# Binder substitutions against a 4'-phosphopantetheinyl transferase superfamily protein

The target is a 4'-phosphopantetheinyl transferase superfamily protein from an unclassified Caulobacter.

Target sequence: MSAAVHAYWVDLDAMRGDLARFTDRLGRDEQERAERYRFDRDRRRFLLRRGVLRELLSRYVDVAPERLVFDHNDFGKPSLPHCDVRFNLSHSHGLALFAVARGREVGCDVERRDPRHASAEIAERWFPPAEARALHTLEPGGRLRRFFESWTLMEALGKARGVGLAEAAADGADADGQDWTTHPFEPAAAFQACVVAQGRCAVRVERLQLD

Starting binder sequence: MTKVERLKKLFEKIEKLVGEPDARLALAEGVAALAKMEAMYPSLNEEEKKVYFILVKKARKLAKIILERYNKWLYNQ

Computed backbone of the complex, before any changes:
């Protein structure tokens, strides 16, 4: 059996059926956070992605979803204590992405390619100079796609390391002299994603079927 | 619009972004607005530079707050 990293994605807006399975197994903190959302769509998306995360992780650690307890590092990255399961969560609009591994640090990022998020100033500030220059050679549509390929890789790598944006940008893909597996992909039209894992490994991507 | 008015308008945009609920949008637009302020420096006369230094110093502090909110949001998904 391969020591693969598993990436799971789901369209939260398309979920149907008995969703109480997901929304009713959250911790008190998550239920309180859900109540702070102003819009029902955002609250529903939050409840569902946290419920799905807990159900996925329960399969790896054999603990009921509602009994999972999370720790957080100095930057806020959540983890499960006392086990070798590593995970990361990202979402953009109605799409959620989960990365799960045993014994390897893992990070993931997913973003809808929104031009408002893809400024040249962001690229100049946080991308390696060669990458920022490469963007200037592309047509506007290609530039947008390439921006999000670079951005999601940088974010996923930083999240695999458990650090913030400035730290991720400063170190790049060669951080700490470690090998990192990177796996960019397009989960749905107009979305860019990346999964990063410590070491060399297979990455397996699956759309979750929850009905 | 004068250069001072443009600097003030960009600064006000950054101020509003501190309260922007979408942390990713706040980061992107805040970084862009600050960069646009900084890019004006070579074109400013001495009086305009006095306003520039005051506003850019404040804008950089606000941009740091926006970045810190983004980092918290990044992991609180």
């Amino acid at each position: 059996m391969s020591a693969a990293v598993h990436a799971y994605w789901v369209d939260l807006d398309a979920m149907r059926g008995d969703l109480a399975r997901f929304t009713d197994r959250l911790g008190r903190d998550e239920q309180e956070r859900a109540e702070r959302y102003r819009f029902d769509r955002d609250r529903r998306r939050f409840l569902l992605r946290r419920g799905v995360l807990r159900e996925l992780l329960s399969r790896y650690v054999d603990v009921a979803p509602e009994r999972l307890v999370f720790d957080h590092n100095d930057f806020g990255k959540p983890s499960l204590p006392h086990c070798d399961v590593r995970f990361n969560l990202s979402h953009s609009h109605g799409l959620a992405l989960f990365a799960v591994a045993r014994g390897r640090e893992v990070g993931c990022d997913v973003e809808r390619r929104d031009p408002r998020h893809a400024s040249a100033e962001i690229a100049e500030r946080w991308f390696p100079p060669a990458e920022a220059r490469a963007l200037h050679t592309l047509e506007p549509g290609g530039r947008l796609r390439r921006f999000f390929e670079s951005w999601t890789l940088m974010e996923a790598l930083g999240k695999a390391r458990g650090v913030g944006l400035a730290e991720a940008a400063a170190d790049g893909a060669d951080a700490d002299g470690q090998d990192w597996t990177t796996h960019p992909f397009e989960p749905a039209a107009a979305f860019q994603a990346c999964v990063v894992a410590q070491g060399r490994c297979a990455v397996r991507v699956e759309r979750l079927q929850l009905d | 619009m004068t250069k001072v008015e443009r600097l003030k308008k960009l600064f006000e945009k950054i101020e509003k972004l501190v309260g922007e609920p979408d942390a990713r949008l706040a980061l992107a637009e805040g970084v862009a607005a600050l960069a646009k302020m900084e890019a004006m420096y070579p074109s400013l006369n001495e009086e305009e530079k006095k306003v520039y230094f005051i506003l850019v110093k404040k804008a950089r502090k606000l941009a740091k707050i926006i970045l810190e909110r983004y980092n918290k949001w990044l992991y609180n998904q």

Structures and outcomes here are all computed, not measured: the effect of each substitution is inferred from how favorably a structure prediction model rates the interface.

## L74K

**Problem:** True or false: L74K, a substitution in the binder's helix 3, would cost the binder some of its predicted binding to the target.

**Solution:** False; predicted binding improves, and L74K enters the working design. Binder Leu74 rests against the target's Lys159. Lys74 instead lies along the target's Glu155 and forms a salt bridge with it. Nearby, binder Tyr70 gains contact with target Trp151, while binder Leu27 loses target Leu165. The likely reason is charge: a positive side chain suits an acidic neighbor better than a greasy one does.

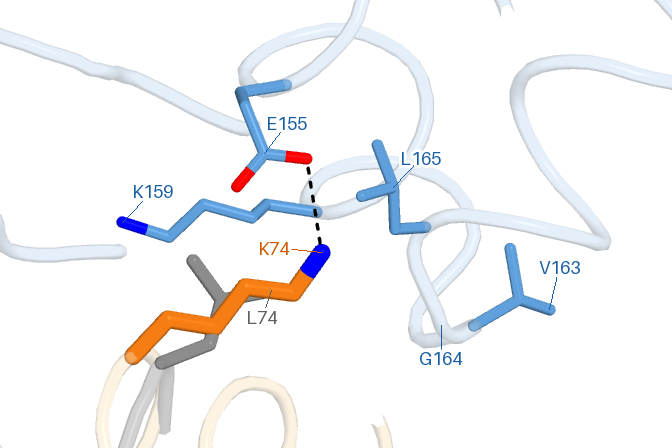
Close-up of L74K, with the old side chain in gray, the new one in orange and the target's residues, including Glu155 and Lys159, in blue. Only one of the repeated predictions is pictured each time, with dashes for its possible hydrogen bonds; the description keeps to bonds found in a majority of the models.

## Y75A

**Problem:** Does Y75A, near the end of helix 3, impair the predicted binding of this binder to the target?

**Solution:** No; predicted binding is left about intact, and the working design stays as it was. Binder Tyr75 lies against target residues Phe75, Gly76, Lys77, Lys159 and Gly162, and its side chain hydrogen-bonds to the backbone of Gly158 and Val163. Ala75 keeps only Phe75 and Lys77. Binder Lys74 also trades its salt bridge with target Glu155 for ones with Asp109 and Glu111. Those new charge pairs may offset part of the loss, but the contacts don't fully explain the level result.

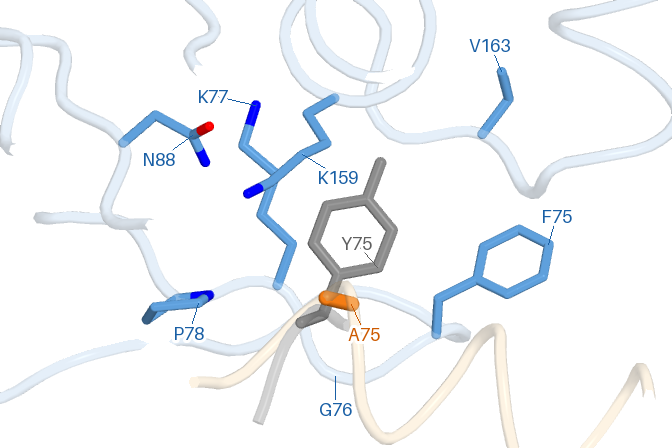
Close-up of Y75A, with the target's Phe75, Gly76, Lys77, Lys159 and Val163 among the residues drawn.

## Q77M

**Problem:** Can you tell me whether Q77M, at the binder's last residue, improves or worsens predicted binding to the target?

**Solution:** Neither; it looks neutral in the prediction, and the working design is unchanged. Binder Gln77 touches target Leu89, Ser90 and His91, and its side chain hydrogen-bonds to His91 and to that residue's backbone. Met77 gives up those side-chain hydrogen bonds and the Ser90 contact, but still meets Leu89 and His91. The binder's own backbone keeps its hydrogen bond to target Arg49. Perhaps methionine's greasy contacts make up for the lost polar ones.

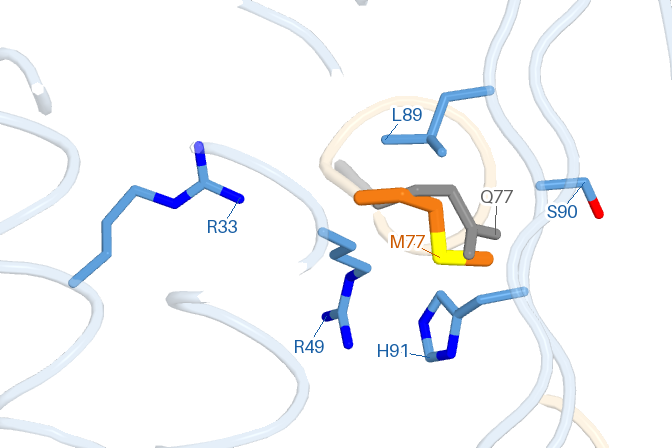
Close-up of Q77M, with the target's Arg49, Leu89, Ser90 and His91 among the residues drawn.

## Y75V

**Problem:** True or false: Y75V, back in helix 3, would cost the binder some of its predicted binding to the target.

**Solution:** True; predicted binding is lost, and the working design keeps Tyr75. Val75 touches only target Phe75 and Lys77, so the contacts with Gly76, Lys159 and Gly162 go, along with the side-chain hydrogen bonds to the backbone of Gly158 and Val163. Binder Asn76 gains a hydrogen bond to target Arg33. Valine cannot replace tyrosine's ring and hydroxyl, yet the same is true of alanine, which holds level. The contacts at this position therefore don't explain why valine fares worse.

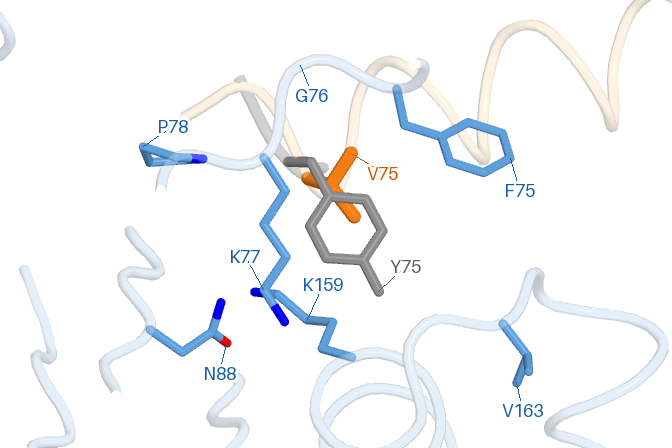
Close-up of Y75V, with the target's Phe75, Gly76, Lys77, Lys159 and Val163 among the residues drawn.

## N76D

**Problem:** Does N76D, in the short loop that ends the binder, impair its predicted binding to the target?

**Solution:** No; predicted binding stays about the same, and the substitution is not carried forward. The backbone of binder Asn76 hydrogen-bonds to target Arg33. Asp76 keeps that bond and adds a salt bridge to the same arginine, while binder Leu67 loses its contact with target Trp126. The new charge pair is sensible chemistry, but it may add little where the arginine is already engaged.

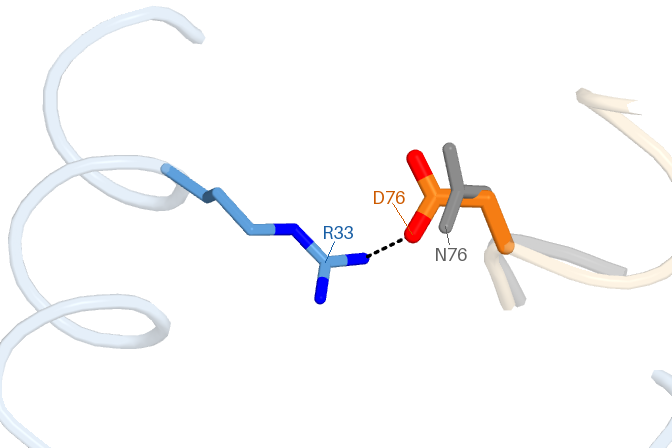
Close-up of N76D beside the target's Arg33.

## A32N + N71V

**Problem:** Can you tell me whether A32N + N71V, one substitution in helix 2 and one in helix 3, improves or worsens predicted binding to the target?

**Solution:** Worsens it, so the working design keeps Ala32 and Asn71. Binder Ala32 sits against target Glu121, a contact that Asn32 all but loses. Binder Asn71 touches target Gly164, and its side chain hydrogen-bonds to the backbone of Leu165. Val71 touches Phe75 and Gly164 but cannot make that hydrogen bond. Binder Tyr70 also loses Leu165. The missing polar group at position 71 is a plausible cause, though the pair cannot be separated here.

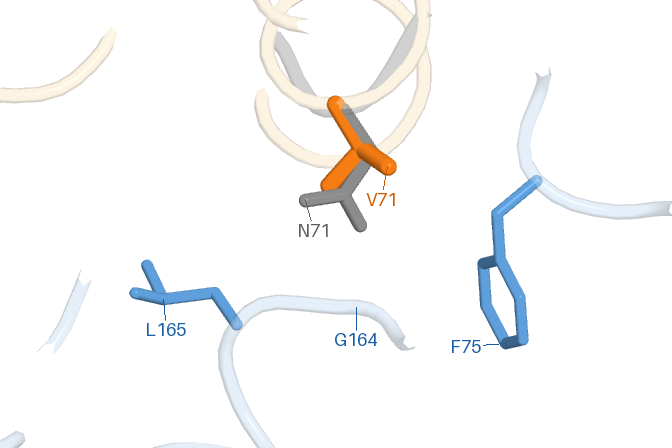
Close-up of N71V, with the target's Phe75, Gly164 and Leu165 drawn.

## V31P + N76D

**Problem:** True or false: V31P + N76D, the first in helix 2 and the second in the end loop, would cost the binder some of its predicted binding to the target.

**Solution:** True; predicted binding is lost, and neither substitution is kept. Binder Val31 nestles among target Glu121, Ile122 and Trp126, whereas Pro31 meets only Arg125. Binder Leu27 swaps Trp126 for Leu165, and binder Tyr70 loses Trp151. Asp76 again forms its salt bridge with target Arg33. Since N76D alone is about neutral, the proline is the likelier culprit, perhaps because proline fits poorly within a helix.

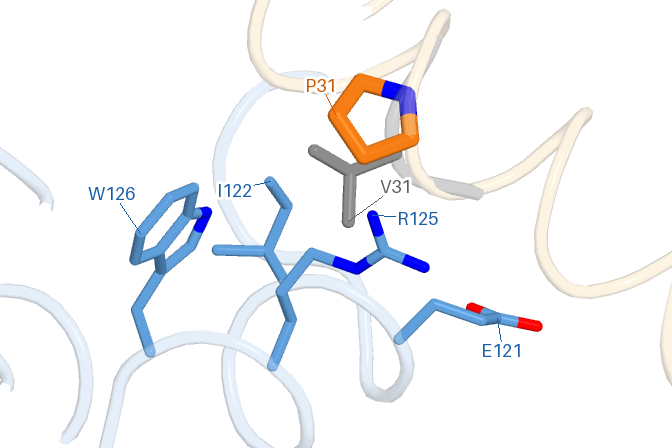
Close-up of V31P, with the target's Glu121, Ile122, Arg125 and Trp126 drawn.

## P21S

**Problem:** Does P21S, in the loop before helix 2, impair the predicted binding of this binder to the target?

**Solution:** No; predicted binding is left about level, and the working design stays as it is. Neither Pro21 nor Ser21 on the binder has a lasting contact with the target. That probably explains why exchanging a rigid residue for a small polar one matters so little.

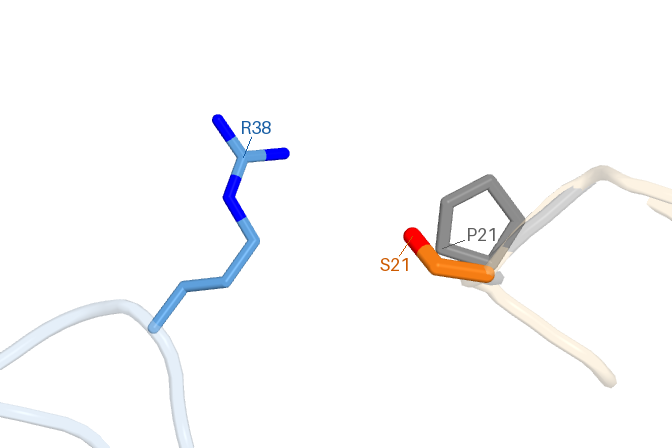
Close-up of P21S, with the target's Arg38 drawn.

## Y75I

**Problem:** Can you tell me whether Y75I, in helix 3, improves or worsens predicted binding to the target?

**Solution:** Worsens it, and Tyr75 stays in the working design. Ile75 keeps target Phe75 and Lys77 but loses Gly76, Lys159, Gly162 and the side-chain hydrogen bonds to the backbone of Gly158 and Val163. Binder Lys74 leaves target Glu155 for salt bridges with Asp109 and Glu111, and binder Leu25 gains Arg116. Isoleucine lacks tyrosine's aromatic ring and polar end, but the contacts closely resemble those of the neutral alanine, so they don't settle the matter.

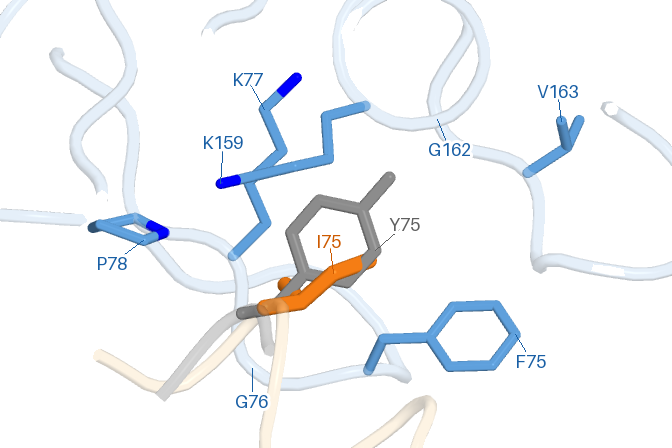
Close-up of Y75I, with the target's Phe75, Gly76, Lys77, Lys159, Gly162 and Val163 among the residues drawn.

## K74M

**Problem:** True or false: K74M, in helix 3, would cost the binder some of its predicted binding to the target.

**Solution:** True; predicted binding is lost, and the working design keeps Lys74. Met74 touches target Glu155, Lys159 and Gly164, more residues than Lys74 does, but it has no salt bridge with Glu155. Binder Leu25 gains Arg116 and binder Tyr75 gains Val163, while the side chain of binder Arg24 loses its hydrogen bond to the backbone of His117. The likely lesson is that, beside Glu155, a positive charge is worth more than extra greasy contact.

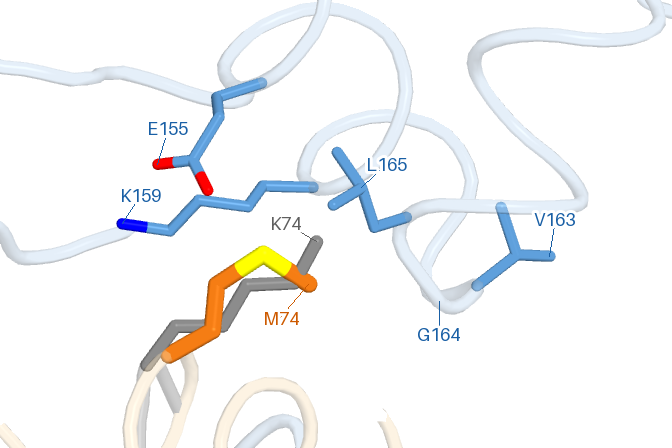
Close-up of K74M, with the target's Glu155, Lys159, Val163, Gly164 and Leu165 drawn.

## P21A + R24K

**Problem:** Does P21A + R24K, one substitution in the loop before helix 2 and one in that helix, impair predicted binding to the target?

**Solution:** No; predicted binding is about unchanged, and the working design keeps Pro21 and Arg24. Position 21 still has no steady contact with the target. Binder Arg24 forms a salt bridge with target Glu111, touches His117 and Trp151, and hydrogen-bonds through its side chain to the backbone of His117. Lys24 keeps the salt bridge and the His117 contact but loses the rest. Retaining the positive charge opposite Glu111 may be what matters most.

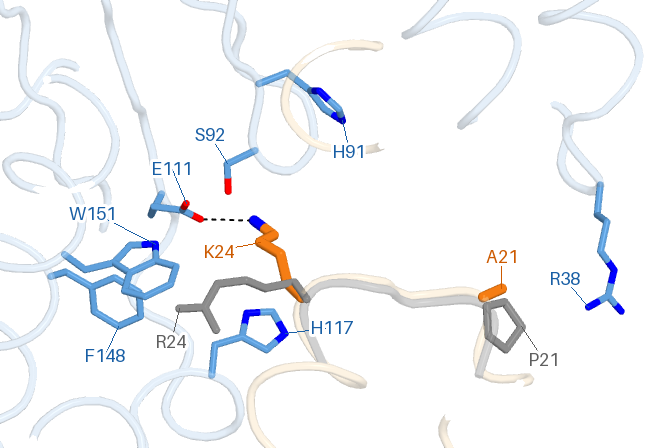
Close-up of P21A + R24K, with the target's Arg38, Glu111, His117 and Trp151 among the residues drawn.

## L27F + V31I

**Problem:** Can you tell me whether L27F + V31I, both in helix 2, improves or worsens predicted binding to the target?

**Solution:** Worsens it, so Leu27 and Val31 remain in the working design. Binder Leu27 touches target Ile122 and Trp126; Phe27 reaches Trp126, Trp151 and Leu165 instead. Ile31 has only fleeting contact with Ile122, Arg125 and Trp126. Around them, binder Leu67 loses Trp126 and binder Tyr70 loses Leu165. The larger Phe27 may disturb its neighbors, but the two substitutions cannot be told apart.

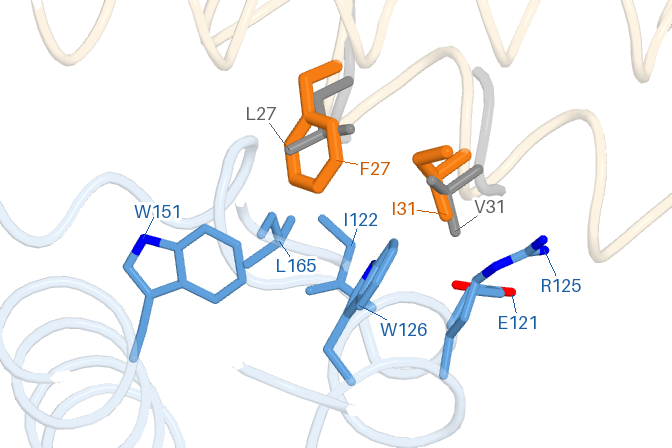
Close-up of L27F + V31I, with the target's Glu121, Ile122, Arg125, Trp126, Trp151 and Leu165 drawn.

## R24E + L27K

**Problem:** True or false: R24E + L27K, both in helix 2, would cost the binder some of its predicted binding to the target.

**Solution:** True; the predicted loss is large, and the working design is untouched. The model no longer places the binder reliably, so no new contacts can be read. What is at stake is clear from before: binder Arg24 pairs with target Glu111, and binder Leu27 sits against Ile122 and Trp126. A negative charge near Glu111 and a charged lysine in a greasy spot are both plausible causes, and their shares are unknown.

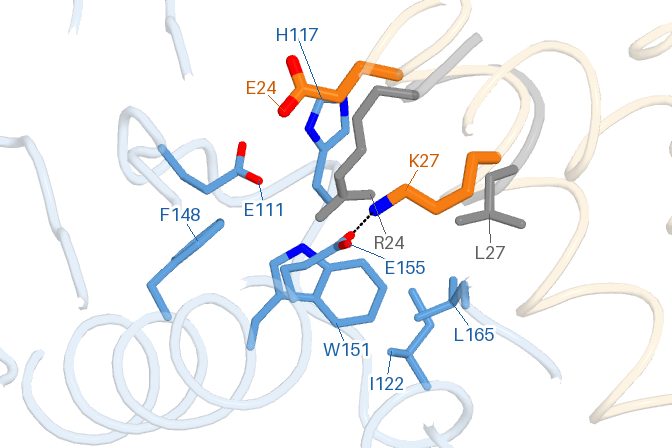
Close-up of R24E + L27K, with the target's Glu111, His117, Ile122 and Trp151 among the residues drawn.

## R24E + A32L

**Problem:** Does R24E + A32L, again in helix 2, impair the predicted binding of this binder to the target?

**Solution:** Yes, predicted binding is impaired, and neither substitution is adopted. Glu24 still touches target His117 but now sits close to Glu111, where like charges probably repel. Leu32 keeps Ala32's contact with Glu121. Binder Lys74 gains salt bridges with Asp109 and Glu111, yet binder Leu27 and Val31 both lose Trp126, and Tyr70 loses Trp151. The leucine's share remains open.

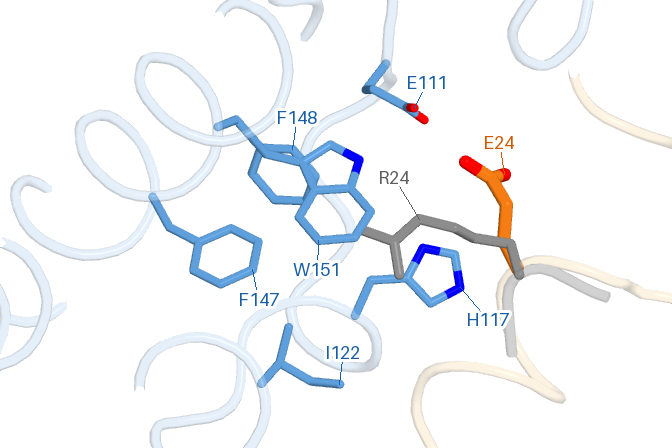
Close-up of R24E, with the target's Glu111, His117, Ile122 and Trp151 among the residues drawn.

## V31F + A32K

**Problem:** Can you tell me whether V31F + A32K, neighbors in helix 2, improves or worsens predicted binding to the target?

**Solution:** Improves it, and both substitutions join L74K in the working design. Phe31 gives up Val31's contacts with target Glu121 and Ile122, but keeps Trp126 and adds Arg125. Lys32 stays against Glu121, as Ala32 does. Binder Leu27 exchanges Trp126 for Leu165, and binder Tyr70 loses Trp151. An aromatic ring beside Trp126 and a positive charge near Glu121 both make sense, but nothing shows which one helps.

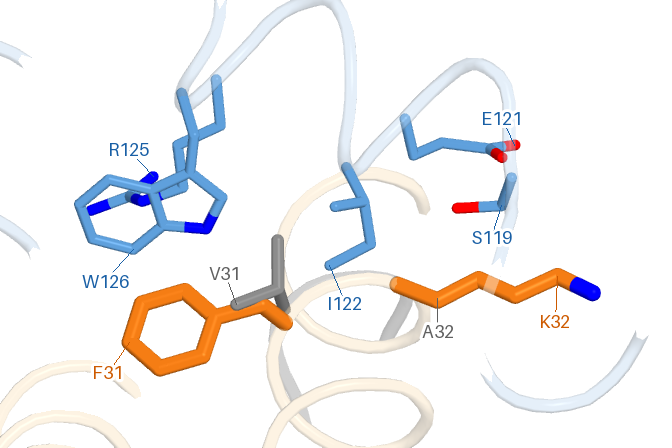
Close-up of V31F + A32K, with the target's Ser119, Glu121, Ile122, Arg125 and Trp126 drawn.

## Q77M, on the updated design

**Problem:** True or false: Q77M, tried again at the last residue, would cost the binder some of its predicted binding to the target.

**Solution:** False; predicted binding is retained at about the same level, and Gln77 stays in the working design. Met77 touches target Leu89, Ser90 and His91, just as Gln77 does, and the binder's backbone still hydrogen-bonds to Arg49. Only the side-chain hydrogen bonds to His91 and its backbone disappear. As before, greasy contact may stand in for polar contact here.

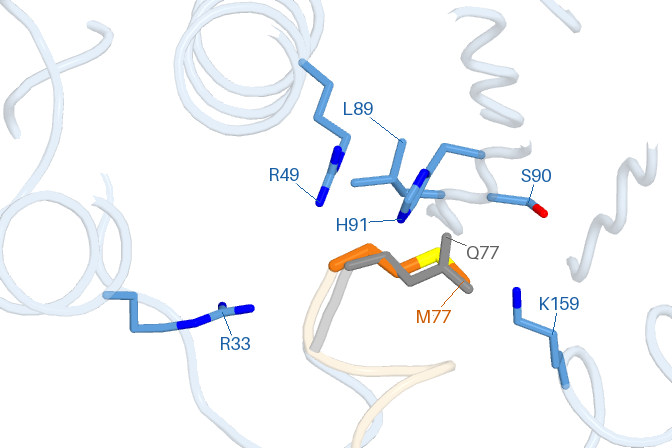
Close-up of Q77M on the updated design, with the target's Arg49, Leu89, Ser90 and His91 among the residues drawn.

## N76D, on the updated design

**Problem:** Does N76D, tried again in the end loop, impair predicted binding to the target?

**Solution:** No; predicted binding is left about intact, and the working design keeps Asn76. Asp76 again adds a salt bridge to target Arg33 beside the existing backbone hydrogen bond. Binder Lys74 gains contact with Gly164, and binder Tyr75 with Val163. The extra charge pair again seems to add little.

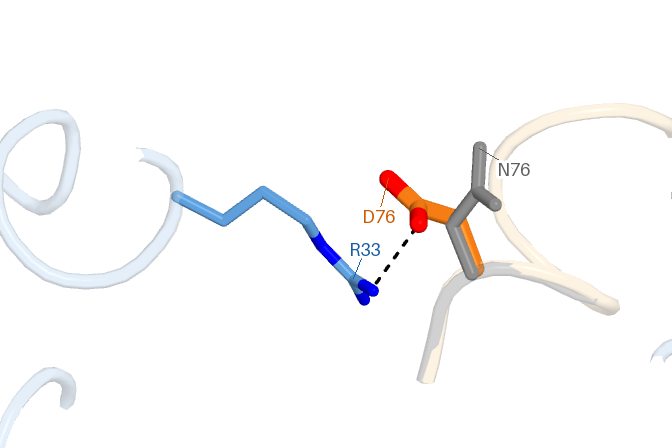
Close-up of N76D on the updated design, with the target's Arg33 drawn.

## The best design

The best design overall carries L74K, V31F and A32K, and its predicted binding is far better than that of the starting binder.

Final binder sequence: MTKVERLKKLFEKIEKLVGEPDARLALAEGFKALAKMEAMYPSLNEEEKKVYFILVKKARKLAKIILERYNKWKYNQ

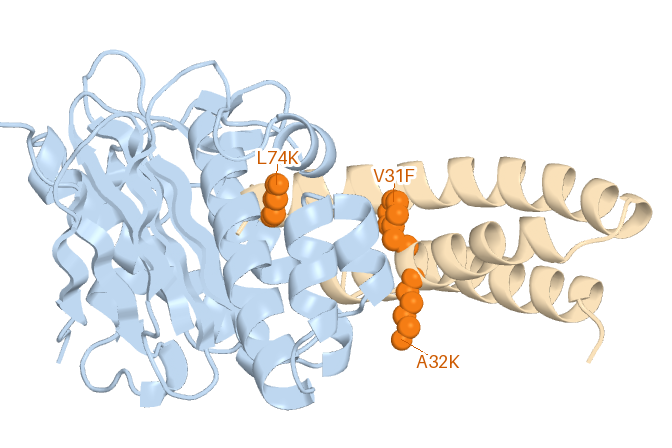
The whole final complex, with the target in pale blue, the binder in pale orange and the side chains that differ from the start as orange spheres.

## What this target wants

**Problem:** Which binder positions carry the interface, and what does each one need?

**Solution:** The predictions favor positive charge facing the target's acidic residues. Position 74 is the clearest case: lysine, beside Glu155, does better than leucine or methionine. At position 24, arginine or lysine suits Glu111, while glutamate appears only in losing pairs and is best avoided.

In the middle of helix 2, the predictions favor Phe31 with Lys32 as a pair, against Trp126, Arg125 and Glu121; their separate merits are untested. Proline at 31 is best avoided. Leucine is the safe choice at 27, since phenylalanine and lysine both appear only in losing pairs.

On helix 3, Asn71 is worth keeping for its hydrogen bond to the backbone of Leu165, though valine is tested there only alongside A32N. At position 75, tyrosine makes the most contacts; alanine is tolerated, but valine and isoleucine are not favored. The chain end is more forgiving: asparagine or aspartate serves at 76, and glutamine or methionine at 77. Position 21, away from the target, accepts proline or serine, and apparently alanine.